The starting design is a 91-residue helical minibinder set against a DUF2987 domain-containing protein from Luteibacter. All structures and binding outcomes here come from computation, and none has been measured.

Target: MPSARLLPLVCLIGCGSTAAADYRDMALAPICAGIAKSRPADPEHIFHPRLVAKPRGGPIPADLTMELHQPDGRTSPVVLDADHTFDPRCEVAGMPESTIRINYPKSRLDFDMTFPARVPPGTSMSYATLAESVPVMMEAIRLQAGLLRIFAPKVRGLKLIFPGPGQTATIDGPDGRKTYAADPRGVAVVPWKPEWEKARVTLSTPLKGLTPDLR

Starting design: DELAEAIFDVVYNYAETGMDNSFQMQSLRNMVDNLEDEEDVKKVKSILRALIKKYKDHKDPNIRRAAEEVRELLKALIRKARRRDDDDDDD

Predicted structure:
């Protein structure tokens, strides 16, 4: 009696395999290990490392879901901030051993690390205060790059993030008065110049954010 | 050796996370783009080939994905070396 019970294995396997292609798991352990490797450079926690979503070809998908899976089996949603970032919270117990399940493959949606720095208060300060994060980032890069440090990216300066366009940073120093204007996104780029240490910095408004500018 | 292990760890973390802008991955790509000394290029090619041979058939699929990323680095290094040779032959 022939077995009519044999199902087409390829069809059933193929349908089940497409469910695995609906999700990608991103381990937090390598991310948290990288942050920890650079910690000796930043004992004052000038930087607050965050992950940023990088879609390939277009905006962040409207149906994006990200779900944290902790080692104890708990799950919770991960919600991107308005700047498309989130905190991996590597110092929370169990977090480095966790994964984030994403409903898009790496070919459609990838992630980068960003390093928002402590924002100095006010609108008048020294260049050393404005740029305090640059030597810290240089050492952090050196620690993370290890044997590859001769090829590591260089810190070229600072991205000053203003609340809106039309804002300025003015630096009065040994090269005279230099003014740096924010672009339409509210970002002004100031070069790294250690000889400007004592230069006076005047901002048209307090900064919203601050990150090193890397090449 | 230590360099081979460092390269593989960087590529493995990249394959597992997809983080293009990690300082380690950027450093590795900069090495491929900027390595000019012929003996250093041969040494790095040898390291990359050995890593591919060691891991391309590994049981762990994450390790096999990392080996594929090493192969992409090797291709890029070979392309850069060929461009330098062609430029040197042009009078």
């Amino acid at each position: 009696m022939p077995s009519a019970r044999l199902l087409p294995l390829v069809c059933l396997i193929g349908c089940g395999s497409t469910a695995a292609a609906d999700y990608r798991d991103m381990a937090l352990a390598p991310i948290c290990a990288g942050i920890a490797k650079s910690r000796p450079a930043d004992p004052e926690h000038i930087f607050h490392p965050r992950l940023v979503a990088k879609p390939r070809g277009g905006p962040i998908p409207a149906d994006l879901t990200m779900e944290l899976h902790q080692p104890d089996g708990r799950t919770s949603p991960v919600v991107l901030d308005a700047d498309h970032t989130f905190d991996p919270r590597c110092e929370v117990a169990g977090m480095p051993e966790s994964t984030i399940r994403i409903n898009y493959p790496k070919s459609r949606l990838d992630f980068d690390m960003t390093f928002p720095a402590r924002v100095p208060p006010g609108t008048s300060m020294s260049y050393a205060t404005l740029a305090e994060s640059v030597p810290v980032m240089m050492e952090a890069i050196r620690l993370q790059a290890g044997l590859l440090r001769i090829f590591a990216p260089k810190v070229r300066g600072l991205k000053l993030i203003f609340p809106g366009p039309g804002q300025t940073a003015t630096i009065d120093g040994p090269d005279g008065r230099k003014t740096y204007a924010a672009d339409p996104r509210g970002v002004a780029v100031v070069p790294w110049k250690p000889e400007w240490e004592k230069a006076r910095v005047t901002l048209s408004t307090p900064l919203k954010g601050l990150t090193p500018d890397l090449r | 050796d230590e360099l081979a292990e460092a390269i593989f760890d960087v590529v493995y973390n990249y394959a597992e996370t997809g983080m293009d802008n990690s300082f380690q991955m950027q450093s590795l790509r900069n090495m491929v783009d900027n390595l000019e000394d012929e003996e250093d290029v041969k040494k790095v090619k040898s390291i990359l080939r050995a890593l591919i041979k060691k891991y391309k058939d590994h049981k762990d699929p994450n390790i096999r994905r990392a080996a594929e990323e090493v192969r992409e680095l090797l291709k890029a290094l070979i392309r850069k070396a060929r461009r330098r040779d062609d430029d040197d032959d042009d009078d």

The end of the binder's first helix lies against target A27, P30 and I31. In the following loop, binder M19 reaches target I31, L51, D112 and M113. The second helix runs along a largely nonpolar stretch of the target, including I141, L148, F151 and P153.

Problem: Is the N13V+E16Y+S27T variant predicted to bind less well than the starting design?

Solution: Yes, less well. V13 still touches target P30, Y16 hydrogen-bonds to the backbone of target D25 and A27, and T27 adds target F151. However, binder T17 loses target P30 and M19 loses target L51. These losses may outweigh the gains, but no single swap can be blamed.

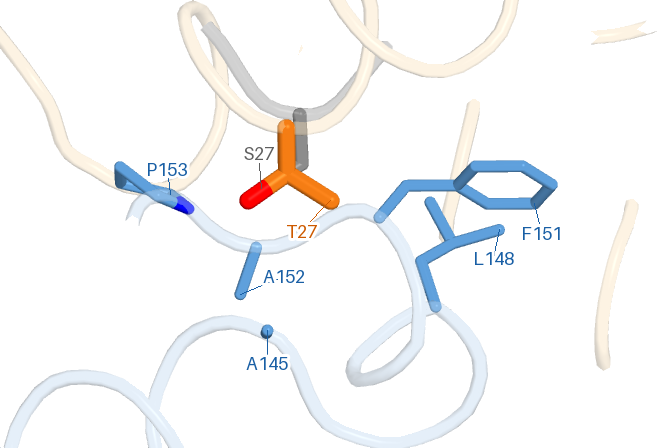
S27T near target L148, F151 and A152, with the old side chain gray, the new one orange and target residues blue. Throughout, dashed lines are the polar contacts of just the one model drawn; some don't hold up in repeat predictions, and the text doesn't count them.

Problem: Does the F23I variant lose predicted affinity?

Solution: No, it gains affinity and becomes the current lead. In the second helix, phenylalanine reaches target F115, M137, I141, Q144 and L214. Isoleucine keeps I141 and Q144 and adds P153. Binder G18 and D20 now engage target K106, and E16 forms a backbone hydrogen bond with target A27, so the smaller side chain may let the binder settle more closely.

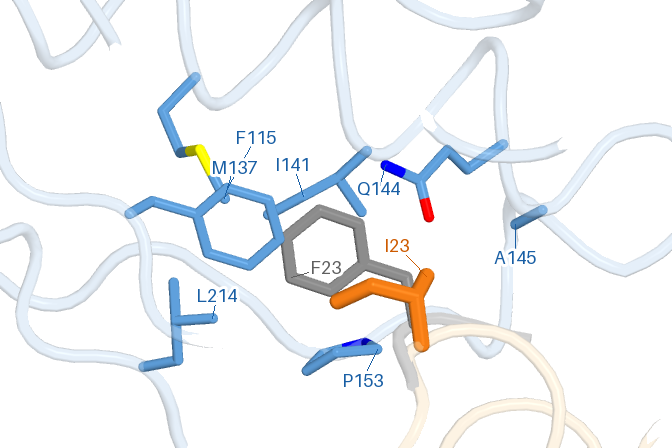
F23I among target F115, I141, Q144 and P153.

Problem: Might G18A be expected to bind more poorly than the current lead?

Solution: Yes, much poorer binding is expected. The loop glycine's backbone hydrogen bond to target K106 gives way to simple contact, and binder E16 loses its bond to target A27. Glycine can adopt backbone angles that other residues resist, and this loop probably needs that freedom.

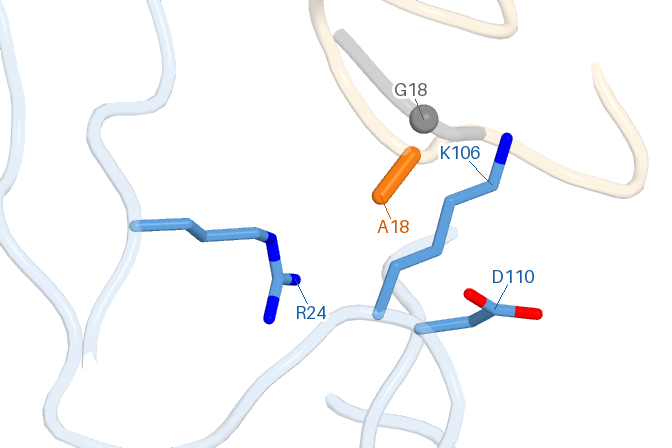
G18A beside target R24, K106 and D110.

Problem: Is the binder predicted to bind better with M19L?

Solution: Yes, better, and the swap joins the current lead. Both side chains reach from the loop to target I31, L51, F111, D112 and M113, so the contacts do not explain the gain. Leucine is less flexible and may fill this mostly hydrophobic site at a lower cost in lost motion.

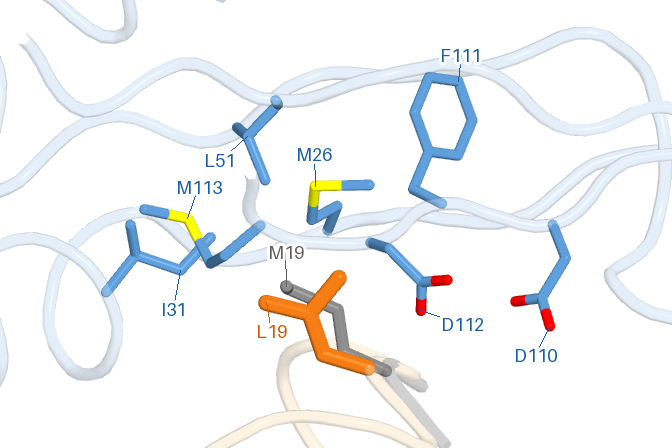
M19L among target I31, L51, F111 and M113.

Problem: Is the computed effect of I23V on affinity positive, negative or null?

Solution: Essentially null, so isoleucine stays. Valine keeps target I141 and Q144 and trades P153 for A145, while binder S27 loses target A152. Either compact, branched side chain seems to suit this spot.

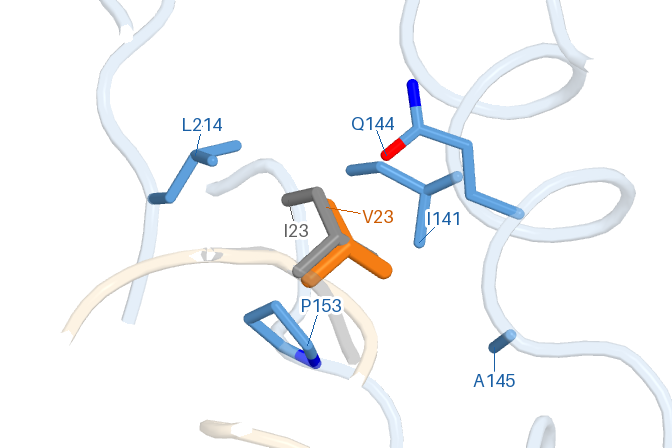
I23V near target I141, Q144, A145 and P153.

Problem: Up, down or flat: how does A6T+T17S+S27T affect modelled binding?

Solution: Flat, and the current lead stands. In the first helix, position 6 shifts from target L147 to L148, and S17 keeps target I31, gives up P30 and hydrogen-bonds through its backbone to target R24. T27 adds target F151, while binder Q24 loses its hydrogen bond to target Q144. Gains and losses may cancel.

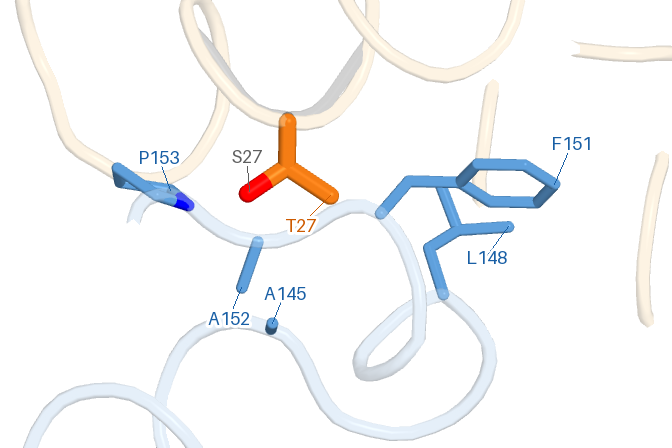
S27T beside target L148, F151 and A152.

Problem: Would G18Q+D20E+N21Q be predicted to bind less well than the current lead?

Solution: Yes, far less well. Q18 still bonds to target K106 and adds R24. E20 keeps the salt bridges to target R56 and K106 and stays near the like-charged D110. Q21 loses the hydrogen bond to target D112, and binder E16 its bond to target A27. Given G18A, removing glycine is a plausible cause, although this step cannot separate the three loop swaps.

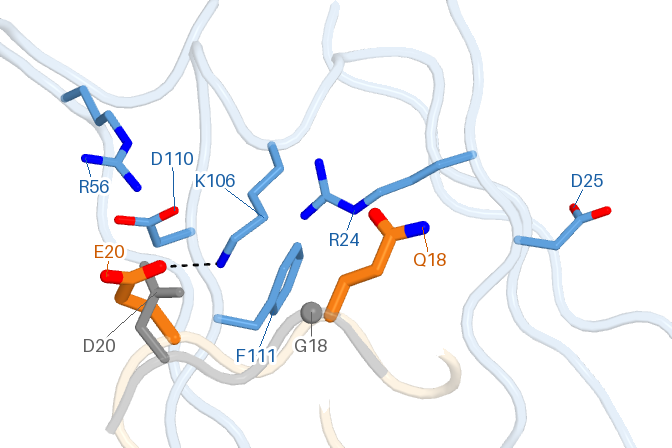
D20E and G18Q near target R24, R56, K106 and D110.

Problem: Does the T17D variant lose affinity in the model?

Solution: Yes, affinity is lost. At the end of the first helix, threonine rests against target P30 and I31. Aspartate leaves both for a salt bridge with target R24, and binder N13, E16 and L19 also lose contacts. The new charge pair apparently fails to repay the lost nonpolar fit.

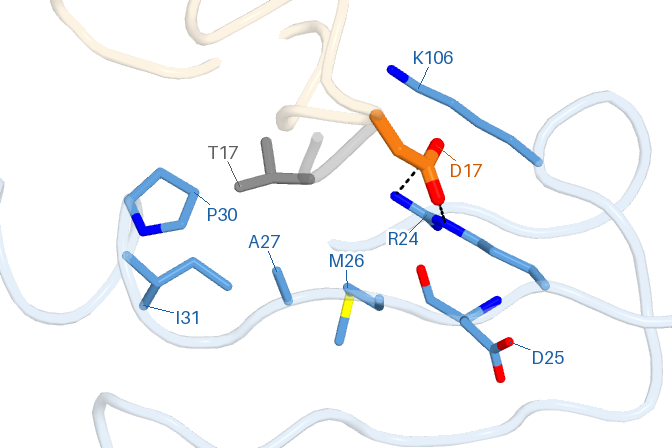
T17D among target R24, P30 and I31.

Problem: Might Q24V be expected to bind more poorly?

Solution: Yes, much more poorly. Glutamine in the second helix hydrogen-bonds to the backbone of target Q144, whereas valine only grazes Q144, A145 and L148. Binder L19 also loses target M113. That bond vanished without a net penalty in A6T+T17S+S27T, so valine's short, branched shape, less comfortable in a helix, may matter too.

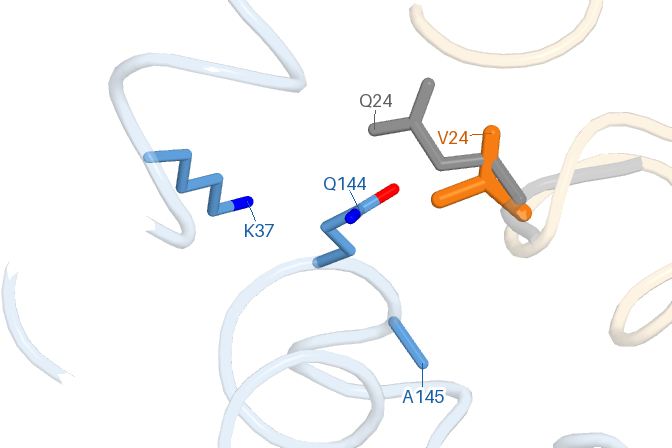
Q24V beside target K37, Q144 and A145.

Problem: Is binding predicted to be better with E16P?

Solution: No, far worse. The backbone hydrogen bond to target A27 disappears, and proline makes no lasting contact. Binder N13, T17 and L19 lose target P30, I31 and M113, respectively. Proline lacks an amide hydrogen and restricts the backbone, so it probably distorts the helix end and adjoining loop.

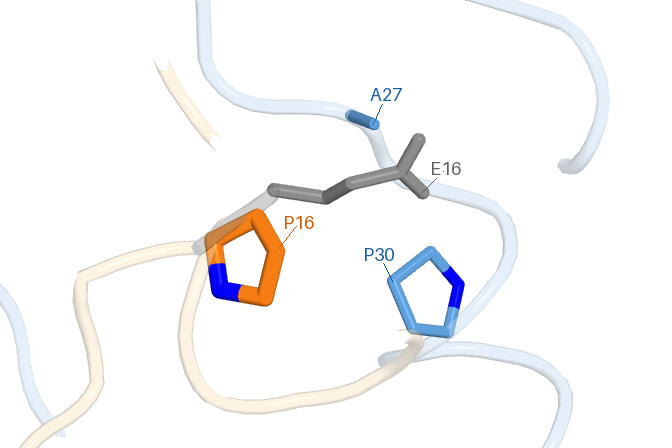
E16P near target A27 and P30.

Problem: Is the predicted effect of T17V on affinity positive, negative or null?

Solution: Negative. Valine keeps target I31, trades P30 for M26 and bonds through its backbone to target R24. The loop gains backbone bonds with target F111 and D112, but binder G18 loses its bond to target K106 and L19 loses target I31. Valine has threonine's shape without the hydroxyl, and serine was tolerated alongside other swaps, so a small, neutral hydroxyl side chain may help position the loop.

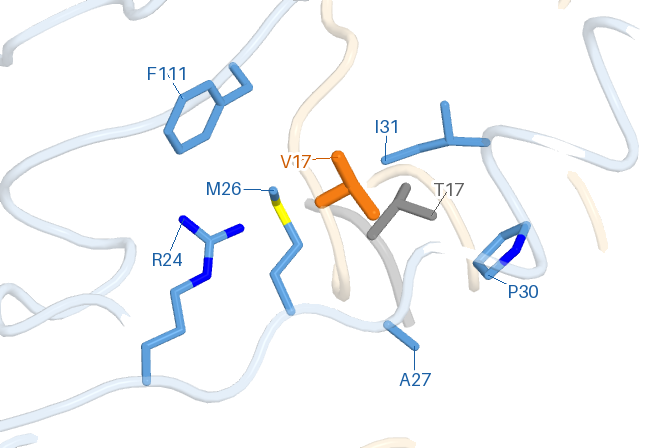
T17V among target R24, M26, P30 and I31.

Problem: Up, down or flat: where does E16A+Q26L+S27T take computed binding?

Solution: Flat, so these swaps are not kept. A16 preserves the backbone bond to target A27, which needs no glutamate side chain. L26 touches target P153 as glutamine does, and T27 adds target F151. Possibly offsetting this, binder A6 loses target L147 and Q24 loses its bond to target Q144.

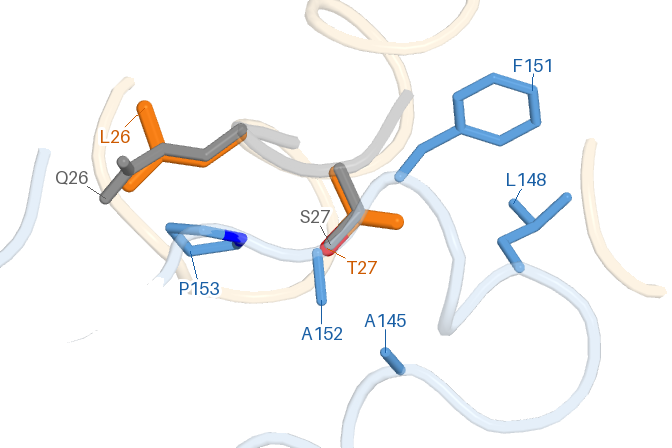
S27T and Q26L near target L148, F151 and P153.

Problem: Would N21R+I23L+Q24P be predicted to bind less well than the current lead?

Solution: Yes, less well. R21 touches target D112 without asparagine's hydrogen bond and forms no salt bridge. L23 adds target F115, while P24 touches target Q144 but no longer bonds to its backbone. The lost bonds or proline's constraint on the helix could be responsible, but none is isolated.

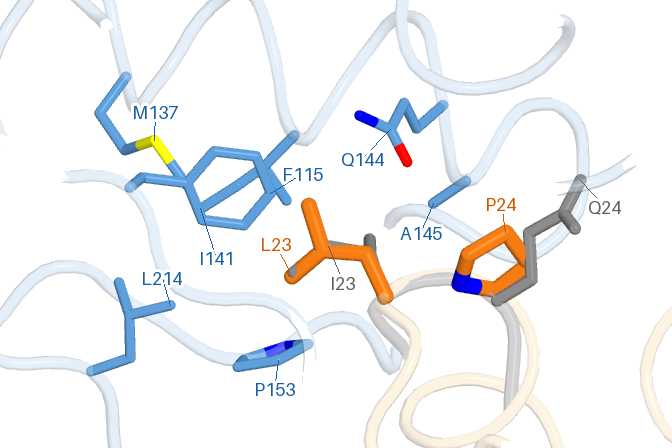
I23L and Q24P near target F115, I141 and Q144.

Problem: Does the S27T+N34T+D40L variant lose predicted affinity?

Solution: No, it gains affinity, and all three swaps enter the current lead. T27 adds target F151 to serine's contacts with L148 and A152. T34 brushes F151, which N34 did not, and binder L35 meets it too. Position 40, in the third helix, stays off the interface. Binder E16 trades its bond to target A27 for contact with P30, and L19 loses target I31. Fuller enclosure of the F151 ring may help, but S27T brought no net gain in earlier combinations and cannot take sole credit.

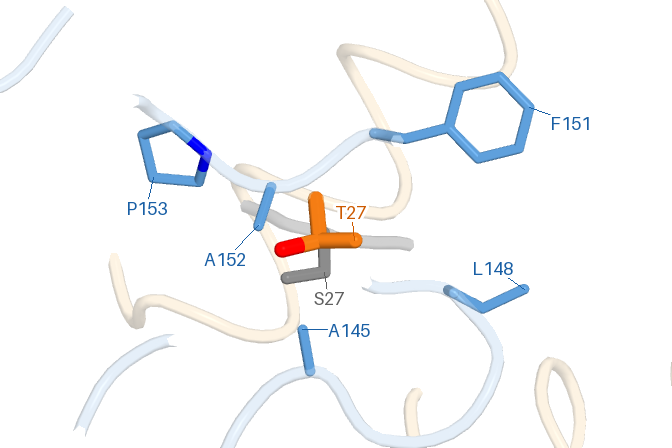
S27T against target L148, F151 and A152.

Problem: Might T34K be expected to bind more poorly?

Solution: No, binding should be similar, and threonine stays. Lysine makes fuller contact with target F151, perhaps through its long carbon chain, but extra contact at this end of the second helix seems to add little.

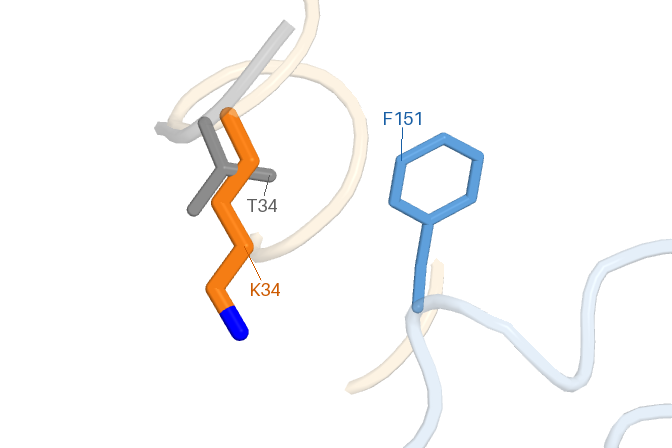
T34K beside target F151.

Problem: Is the binder predicted to bind better with E16D+M31L+L35A?

Solution: No, about the same, so the current lead stands. D16 keeps target P30 and L31 keeps target F151, while the short A35 no longer reaches that ring. Binder R65 is no longer close to the like-charged target K106, which might offset the loss.

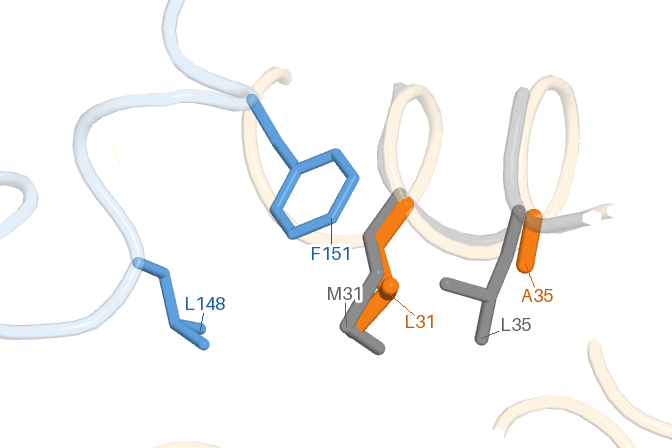
M31L and L35A near target L148 and F151.

The best design overall carries M19L+F23I+S27T+N34T+D40L. It is predicted to bind far better than the starting design, and its interface is modelled with confidence.

Final design: DELAEAIFDVVYNYAETGLDNSIQMQTLRNMVDTLEDEELVKKVKSILRALIKKYKDHKDPNIRRAAEEVRELLKALIRKARRRDDDDDDD

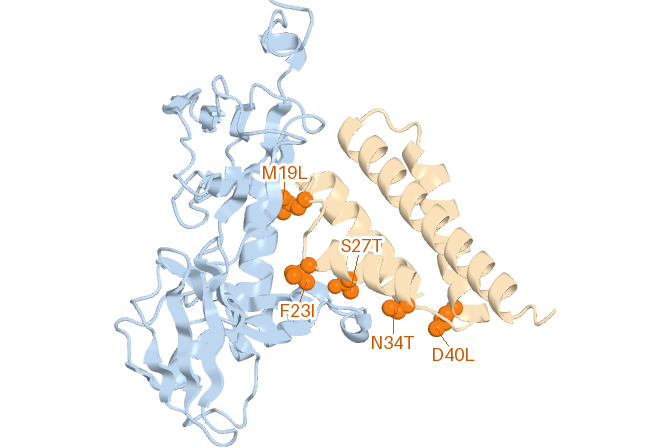
The whole final complex, with the target pale blue, the binder pale orange and the changed side chains as orange spheres.

The predictions favor a closely fitted loop on this target: threonine at binder position 17 against target P30 and I31, glycine at 18 beside target K106, and leucine at 19 by target D112 and M113. Binder D20 pairs with target R56 and K106, and N21 bonds to target D112, though neither was tested alone.

Along the second helix, they favor isoleucine or valine at 23 against target I141, and glutamine at 24 by target Q144. Binder T27, N30, M31 and L35 surround target F151, with some latitude at positions 31, 34 and 35. They disfavor replacing G18, proline at 16, aspartate or valine at 17, phenylalanine at 23 and valine at 24.